Editing a minibinder against alanyl-tRNA synthetase

The target is alanyl-tRNA synthetase from Granulicella aggregans, the enzyme that attaches alanine to its transfer RNA. The sequence used here may cover just one domain, and the binding site is a patch of beta strands and neighboring loops.

Target sequence: MTDTRLTFTSQVTDIRLESRSGLAARWQIALEHTLFTSASSTGTLLAIAPSGARLEVPVLGVVEEDGTVWHIVDKPLTDGTEVTGTLAEFLA

The binder is a 93-residue miniprotein that meets this site with two helices.

Starting binder sequence: NNQRISVYGKLGPLMADVLIRMQGELSVNTQVILVEPQQKIRRIYLKVKKKYGLTEKTERKLDKVILRILREEERETKDKIAKKILRMILRIL

Backbone model:
């Protein structure tokens, strides 16, 4: 088994609403530590609740603002949520 | 050994559980109603922490402010699911 995608663990530090339209929303979340960059901007976050419940959330892109990388997602994850990030492809 | 957990310290884990466990049951409107007051609370908490530090006295005052914000949102919201969730959270806090 040769999964060479980069993974990392982190915690959500902030969230903001990017937009909503009808029954859909886009959120932006900040992480304490991230390997996502503008060049490698898609992948997943596996969110893990204190109860042990898990939710896989796609990362649709990133926005870098004042030294903060904001991860674009379609489900809200608020500060303190533990996540495991997986990049969609190898870094060059 | 009299450790105390602030309302802010309890709120984060509770909201994370709600948002992860109930994701398929929460409309976008419900999600926004739950997230927005938590973010307002976070901004107040960080501002107070920066200006005054987090003494026990300051955290007790913050607890009162946080509970007031959540009670006002619970009372004012017209979203029945958000209202139920806020009531449940307030009982635990």
């Amino acid at each position: 088994m040769t999964d060479t995608r980069l993974t990392f663990t982190s915690q959500v530090t902030d969230i903001r609403l990017e937009s909503r339209s009808g029954l859909a929303a886009r959120w932006q979340i900040a992480l304490e530590h991230t390997l996502f960059t503008s060049a490698s901007s898609t992948g997943t976050l596996l969110a893990i609740a204190p109860s042990g419940a898990r939710l896989e959330v796609p990362v649709l892109g990133v926005v870098e603002e004042d030294g903060t990388v904001w991860h674009i997602v379609d489900k809200p994850l608020t500060d303190g949520t533990e996540v495991t990030g997986t990049l969609a492809e190898f870094l060059a | 050994n009299n450790q105390r957990i602030s309302v802010y310290g309890k709120l984060g884990p509770l909201m994370a559980d709600v948002l992860i466990r109930m994701q398929g049951e929460l409309s976008v409107n419900t999600q926004v109603i739950l997230v927005e007051p938590q973010q307002k609370i976070r901004r107040i908490y960080l501002k107070v922490k920066k200006k005054y530090g987090l003494t026990e006295k300051t955290e007790r005052k913050l607890d009162k402010v946080i509970l007031r914000i959540l009670r006002e949102e619970e009372r004012e919201t017209k979203d029945k699911i958000a209202k139920k969730i806020l009531r449940m959270i307030l009982r635990i806090l």

All structures and outcomes here are computed, and none has been confirmed by experiment. The binder's first helix runs past the target's Asp79 and Thr78 to the stretch from Ala47 to Leu55. Its second helix crosses the target's Trp27 and Ile15 and reaches Asp14. Each design makes one edit to the best design so far and is compared with it.

Is Q31M likely to reinforce the interaction with the target? No, it is predicted to leave it as is. The binder's Gln31, in the second helix, rests against the target's Pro76, and methionine does the same. The binder's Gln38 gains a hydrogen bond to the target's Asp79, with no evident benefit. The glutamine's amide seems dispensable, but the edit is not kept.

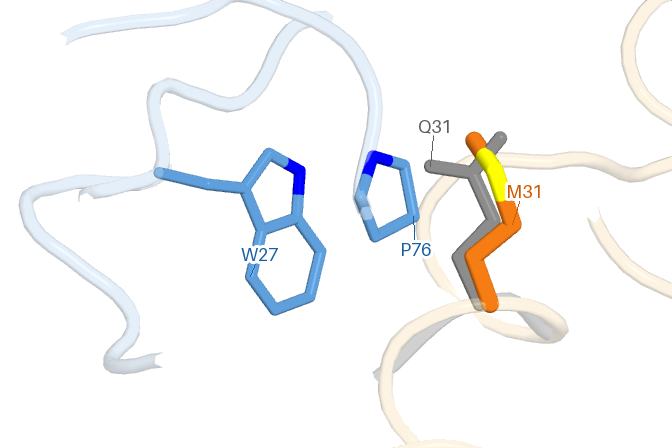
Q31M beside the target's Trp27 and Pro76, with the old side chain in gray, the new one in orange and target residues in blue. Only one of the repeated predictions is pictured each time, with dashes for its possible hydrogen bonds; only those that persist from model to model count as bonds in the text.

Does V35A send binding up or down, or leave it flat? Down, in the prediction. The binder's Val35, in the second helix, nestles among the target's Ile15, Trp27, Pro76 and Thr78, while alanine reaches only Trp27. Removing two methyl groups probably leaves this largely nonpolar hollow underfilled, and new contacts elsewhere do not compensate.

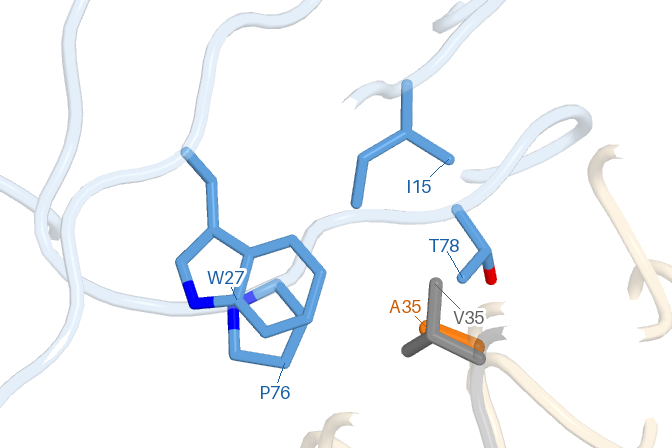
V35A with the target's Ile15, Trp27, Pro76 and Thr78.

Does the V32D design bind more tightly or more loosely than the best design so far? More loosely, as modelled. Both valine and aspartate touch the target's Trp27 from the second helix, though the binder's nearby Val28 now loses the target's Arg20 and Leu23. A carboxylate prefers water, so it is probably a poor partner for the tryptophan ring.

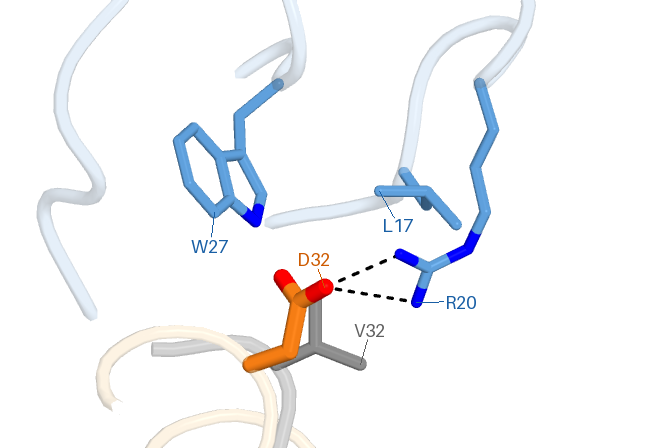
V32D with the target's Leu17, Arg20 and Trp27.

Is binding increased, decreased or unchanged by Q39Y? Predicted binding is unchanged. The binder's Gln39, in the second helix, lies against the target's Ile15 and hydrogen bonds to its backbone, whereas tyrosine only grazes it. Among other shifts, the binder's Arg43 gains a salt bridge with the target's Asp14, which may offset the loss. Gln39 stays.

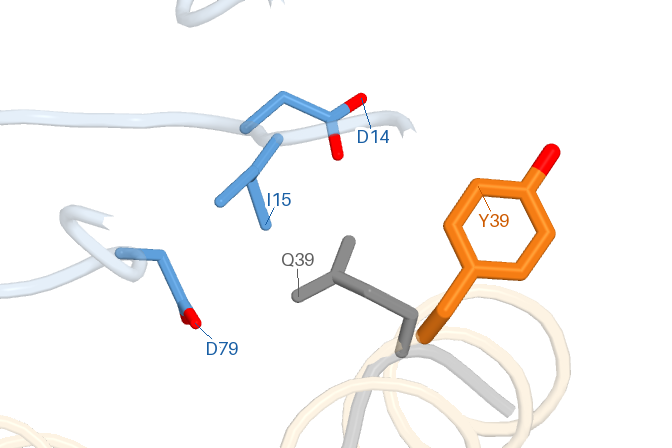
Q39Y with the target's Asp14, Ile15 and Asp79.

What does L19E do to affinity? It sharply reduces the predicted affinity. The binder's Leu19, in the first helix, leans on the target's Thr78. Glutamate keeps that contact and adds hydrogen bonds to the threonine's side chain and backbone, while the binder's Arg21 loses the target's Ala53. The new bonds probably cannot repay the cost of pulling a charge out of water.

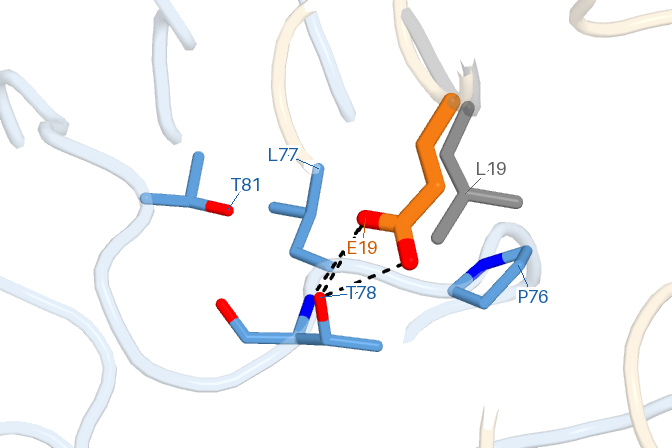
L19E with the target's Pro76, Leu77, Thr78 and Thr81.

Is V32R likely to strengthen the interaction? No, it is expected to undermine it. Arginine keeps valine's contact with the target's Trp27 and also reaches its Leu17, while the binder's Val28 again loses the target's Arg20 and Leu23. Charges of both signs have now fared worse here, which suggests a preference for a compact, nonpolar side chain.

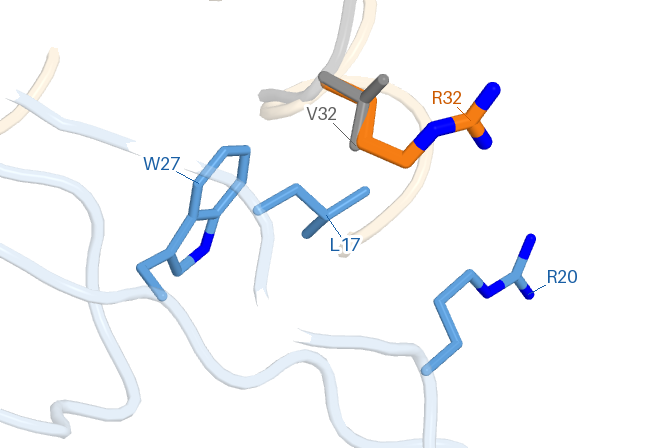
V32R with the target's Leu17, Arg20 and Trp27.

Up, down or flat: where does D17E take binding? Up, by the prediction, and this becomes the best design so far. The binder's Asp17, in the first helix, touches the target's Pro50 and hydrogen bonds to the backbone and side chain of its Ser51. Glutamate preserves all that and also settles against the target's Ala49 and Ser51. Nearby, the binder's Leu19 and Ile20 gain the target's Pro76 and Ile48, respectively. The extra methylene may let the acid hold the loop while the helix seats more comfortably.

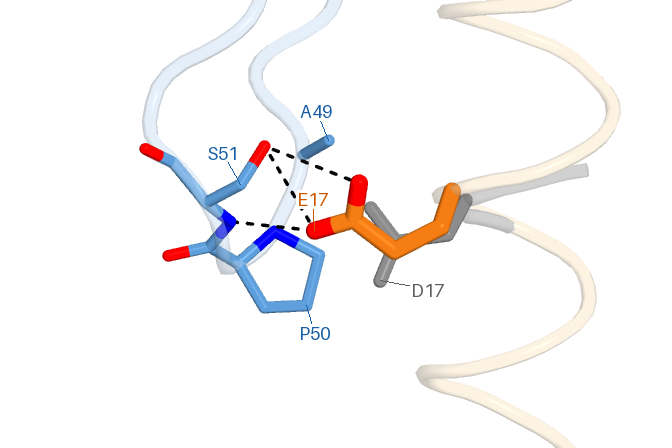
D17E with the target's Ala49, Pro50 and Ser51.

With Glu17 carried forward, does R42N make binding tighter or looser? Neither; the design is predicted to bind about as well. The binder's Arg42, in the second helix, forms a salt bridge with the target's Asp14, hydrogen bonds to its Thr13 backbone and touches its Asp79. Asparagine retains only the last contact. The binder's Arg43 takes over the salt bridge, which may explain the tolerance. Arg42 stays.

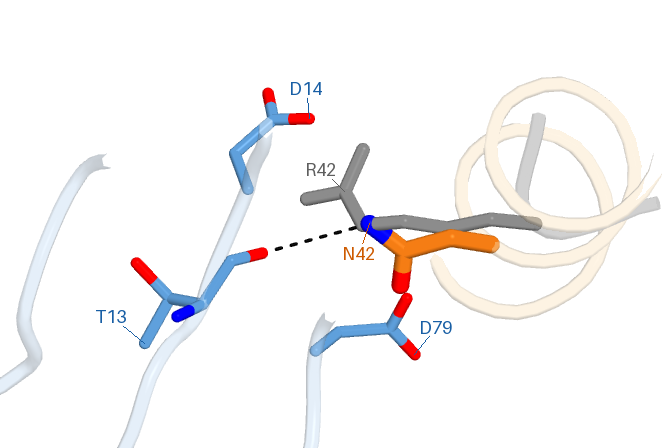
R42N with the target's Thr13, Asp14 and Asp79.

Does A16P increase binding, decrease it or leave it unchanged? Computed binding is unchanged. The binder's Ala16, in the first helix, just skims the target's Ala49, Pro50 and Thr81. Proline makes firmer contact with Thr81, while the binder's Gln38 loses a hydrogen bond to the target's Thr78. Proline often disrupts helices, and the contacts do not explain why it is tolerated. It is not kept.

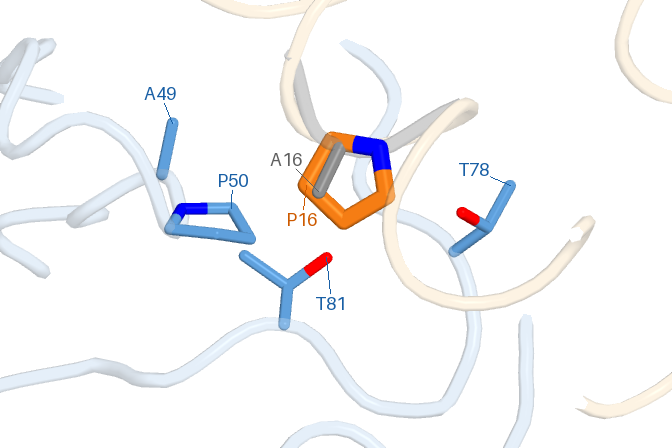
A16P with the target's Ala49, Pro50, Thr78 and Thr81.

How does Q23H affect affinity? It leaves the predicted affinity alone. The binder's Gln23, in the first helix, touches the target's Leu55 and Lys75, and histidine keeps only Leu55. The lysine contact therefore seems to contribute little, and the best design so far stands.

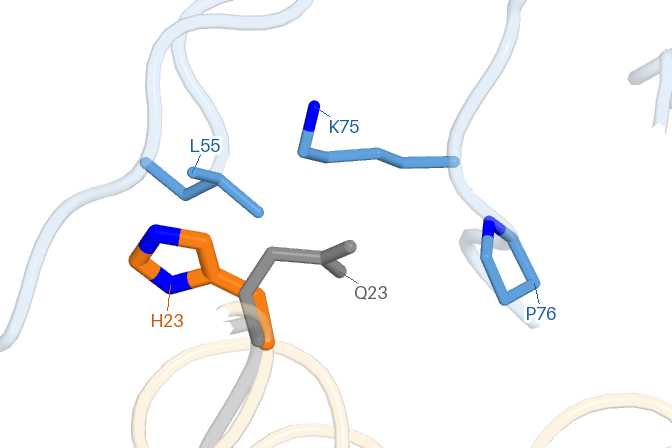
Q23H with the target's Leu55, Lys75 and Pro76.

Should we expect V28M to reinforce the interaction? No, the modelled interaction stays about the same. The binder's Val28, in the second helix, meets the target's Arg20, Leu23, Ala24 and Ala25, while methionine meets only Ala25. This edge looks forgiving, so the lost Val28 contacts are probably not what hurt V32D and V32R. Valine stays.

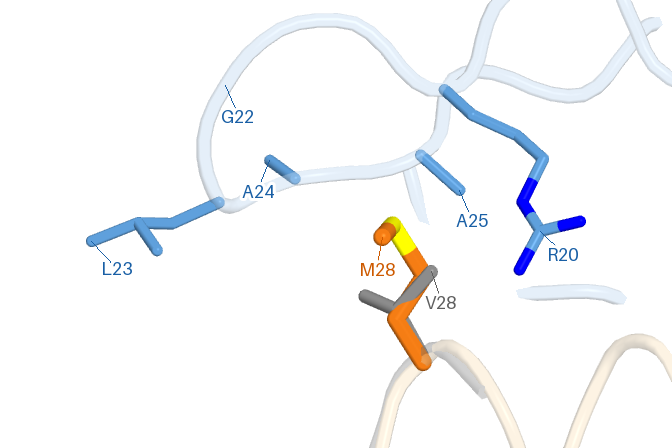
V28M with the target's Arg20, Gly22, Leu23, Ala24 and Ala25.

Is binding up, down or flat with V35R? Far down, in the prediction. Arginine forms salt bridges with the target's Asp14 and Asp79 and hydrogen bonds to its Thr78 and Ile15 backbone. However, it gives up valine's contacts with the target's Trp27 and Pro76, and the binder's Val28, Gln38 and Gln39 lose contacts too. Together with V35A, this suggests that a snug nonpolar fit matters more here than added polar bonds.

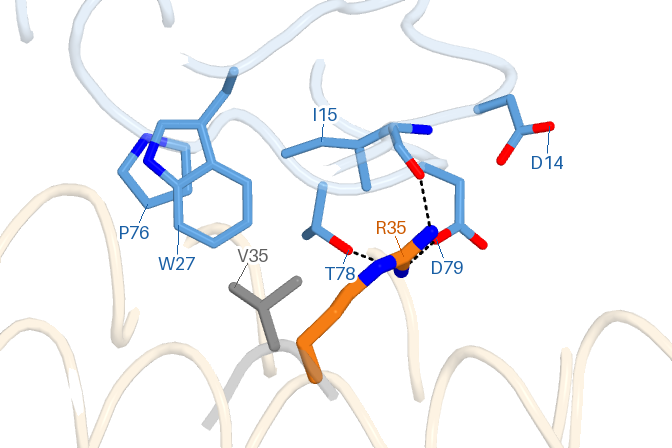
V35R with the target's Asp14, Ile15, Trp27, Pro76, Thr78 and Asp79.

Does E17T tighten or loosen the binder's hold? It is predicted to loosen it. The binder's Glu17 lies along the target's Ala49, Pro50 and Ser51 and hydrogen bonds to the serine. Threonine hardly reaches these residues and makes neither bond. Taking aspartate, glutamate and threonine together, the position appears to reward a hydrogen bond acceptor with enough reach.

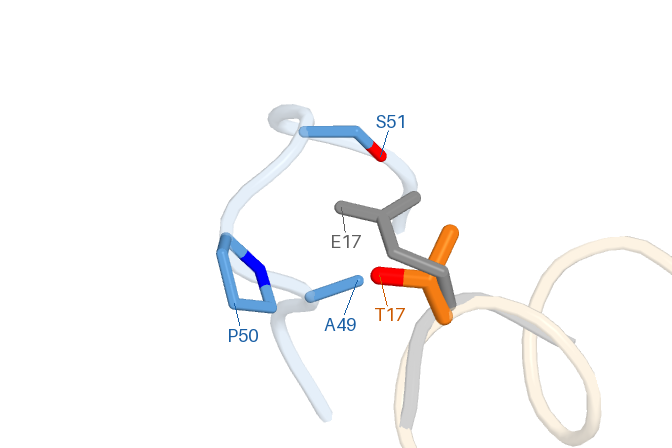
E17T with the target's Ala49, Pro50 and Ser51.

Is binding increased, decreased or unchanged after L19Q? Decreased, as computed. The binder's Leu19 now rests on the target's Pro76 and Thr78, and glutamine makes only glancing contact with them. Since a neutral polar residue also loses ground, charge is probably not the whole story behind L19E. Leucine's nonpolar bulk itself seems useful.

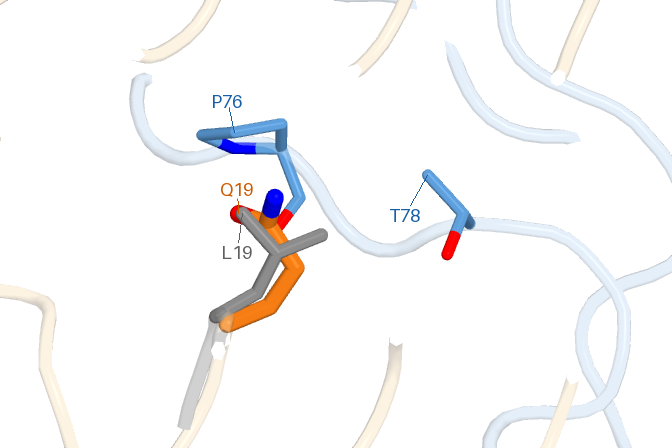
L19Q with the target's Pro76 and Thr78.

What happens to affinity with Y8F? It is predicted to hold steady. The binder's Tyr8, in the first helix, hydrogen bonds to the target's Asp79. Phenylalanine lacks the hydroxyl and merely brushes that residue. The bond seems to be worth little, perhaps because water can replace it. Tyr8 is retained.

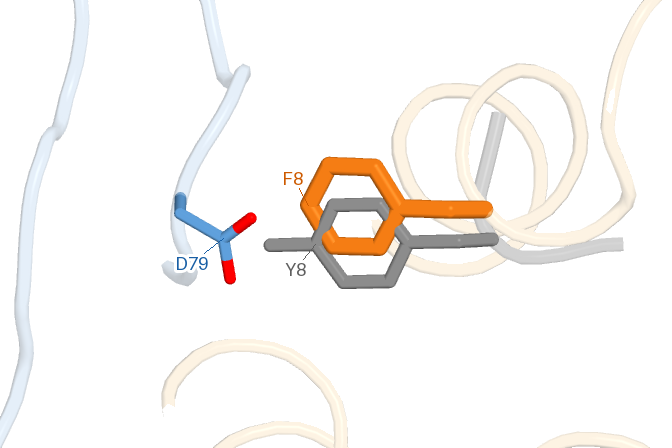
Y8F with the target's Asp79.

Is the interaction likely to be reinforced by M15S? No, it is expected to remain as it is. The binder's Met15, in the first helix, has only faint contact with the target's Thr78, and serine forms a hydrogen bond to it. Trading bonds with water for a bond between partners may bring no net gain. The edit is not carried forward.

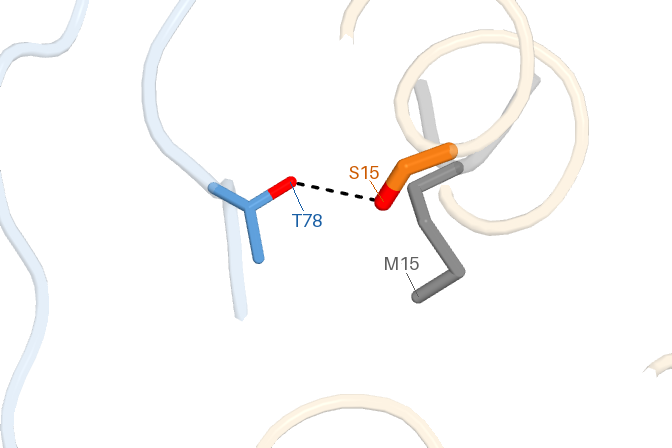
M15S with the target's Thr78.

Does binding go up, go down or stay flat with G12R? Predicted binding goes up, making this the best design so far. The binder's Gly12, in the first helix, has no side chain to offer the target's nearby Asp79, whereas arginine forms a salt bridge with it. The binder's Met15 also settles onto the target's Thr78, although its Glu17 loses the target's Pro50. The likely benefit is a charge pair that sacrifices no existing side chain, and replacing glycine may also steady the helix.

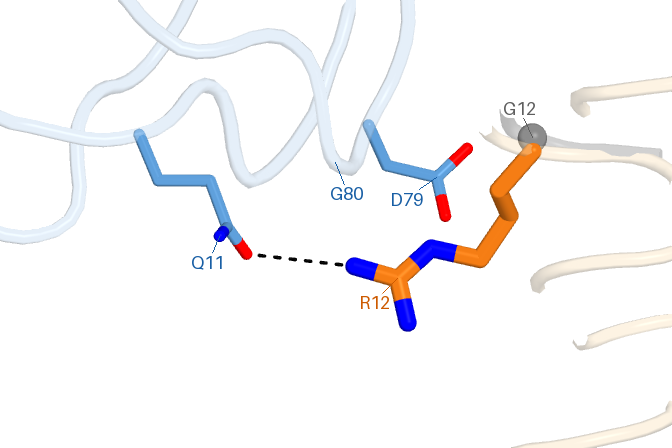
G12R with the target's Gln11, Asp79 and Gly80.

With Arg12 and Glu17 in place, does the I20A design bind more tightly or more loosely? More loosely, by the prediction. From the first helix, the binder's Ile20 spans the target's Ala47, Ile48, Ala49, Ala53, Arg54 and Leu55. Alanine reaches only Ala53, probably leaving much of this largely nonpolar strand surface uncovered.

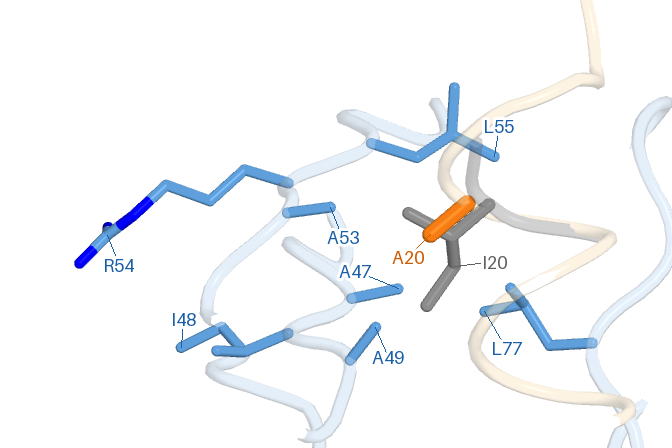
I20A with the target's Ala47, Ile48, Ala49, Ala53, Arg54, Leu55 and Leu77.

The best design overall carries D17E and G12R. It is predicted to bind far better than the starting design, and its interface is modelled with confidence.

Final binder sequence: NNQRISVYGKLRPLMAEVLIRMQGELSVNTQVILVEPQQKIRRIYLKVKKKYGLTEKTERKLDKVILRILREEERETKDKIAKKILRMILRIL

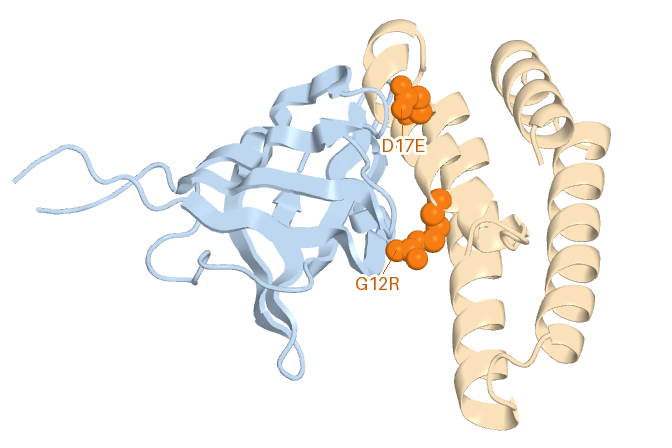
The final complex, with the target in pale blue, the binder in pale orange and the changed side chains, Arg12 and Glu17, as orange spheres.

Against this target, the predictions favor nonpolar anchors on both helices. On the first, the binder's Ile20 covers the target's strands around Ala49 and Leu55, and its Leu19 lies on the target's Pro76 and Thr78. On the second, the binder's Val32 and Val35 fit against the target's Trp27. Around these anchors, the predictions favor long polar side chains: glutamate at binder position 17 to hydrogen bond with the target's Ser51, and arginine at binder position 12 to pair with the target's Asp79. Binder positions 8, 15, 16, 23, 28, 31, 39 and 42 each tolerate the one replacement tried, without gaining from it.

The predictions argue against shrinking the binder's Ile20 or Val35 to alanine, placing a charge at its positions 19, 32 or 35, making position 19 polar, or leaving position 17 unable to reach the serine. Extra hydrogen bonds and salt bridges do not appear to make up for a lost nonpolar anchor, so the favored designs keep those anchors and place their polar contacts around them.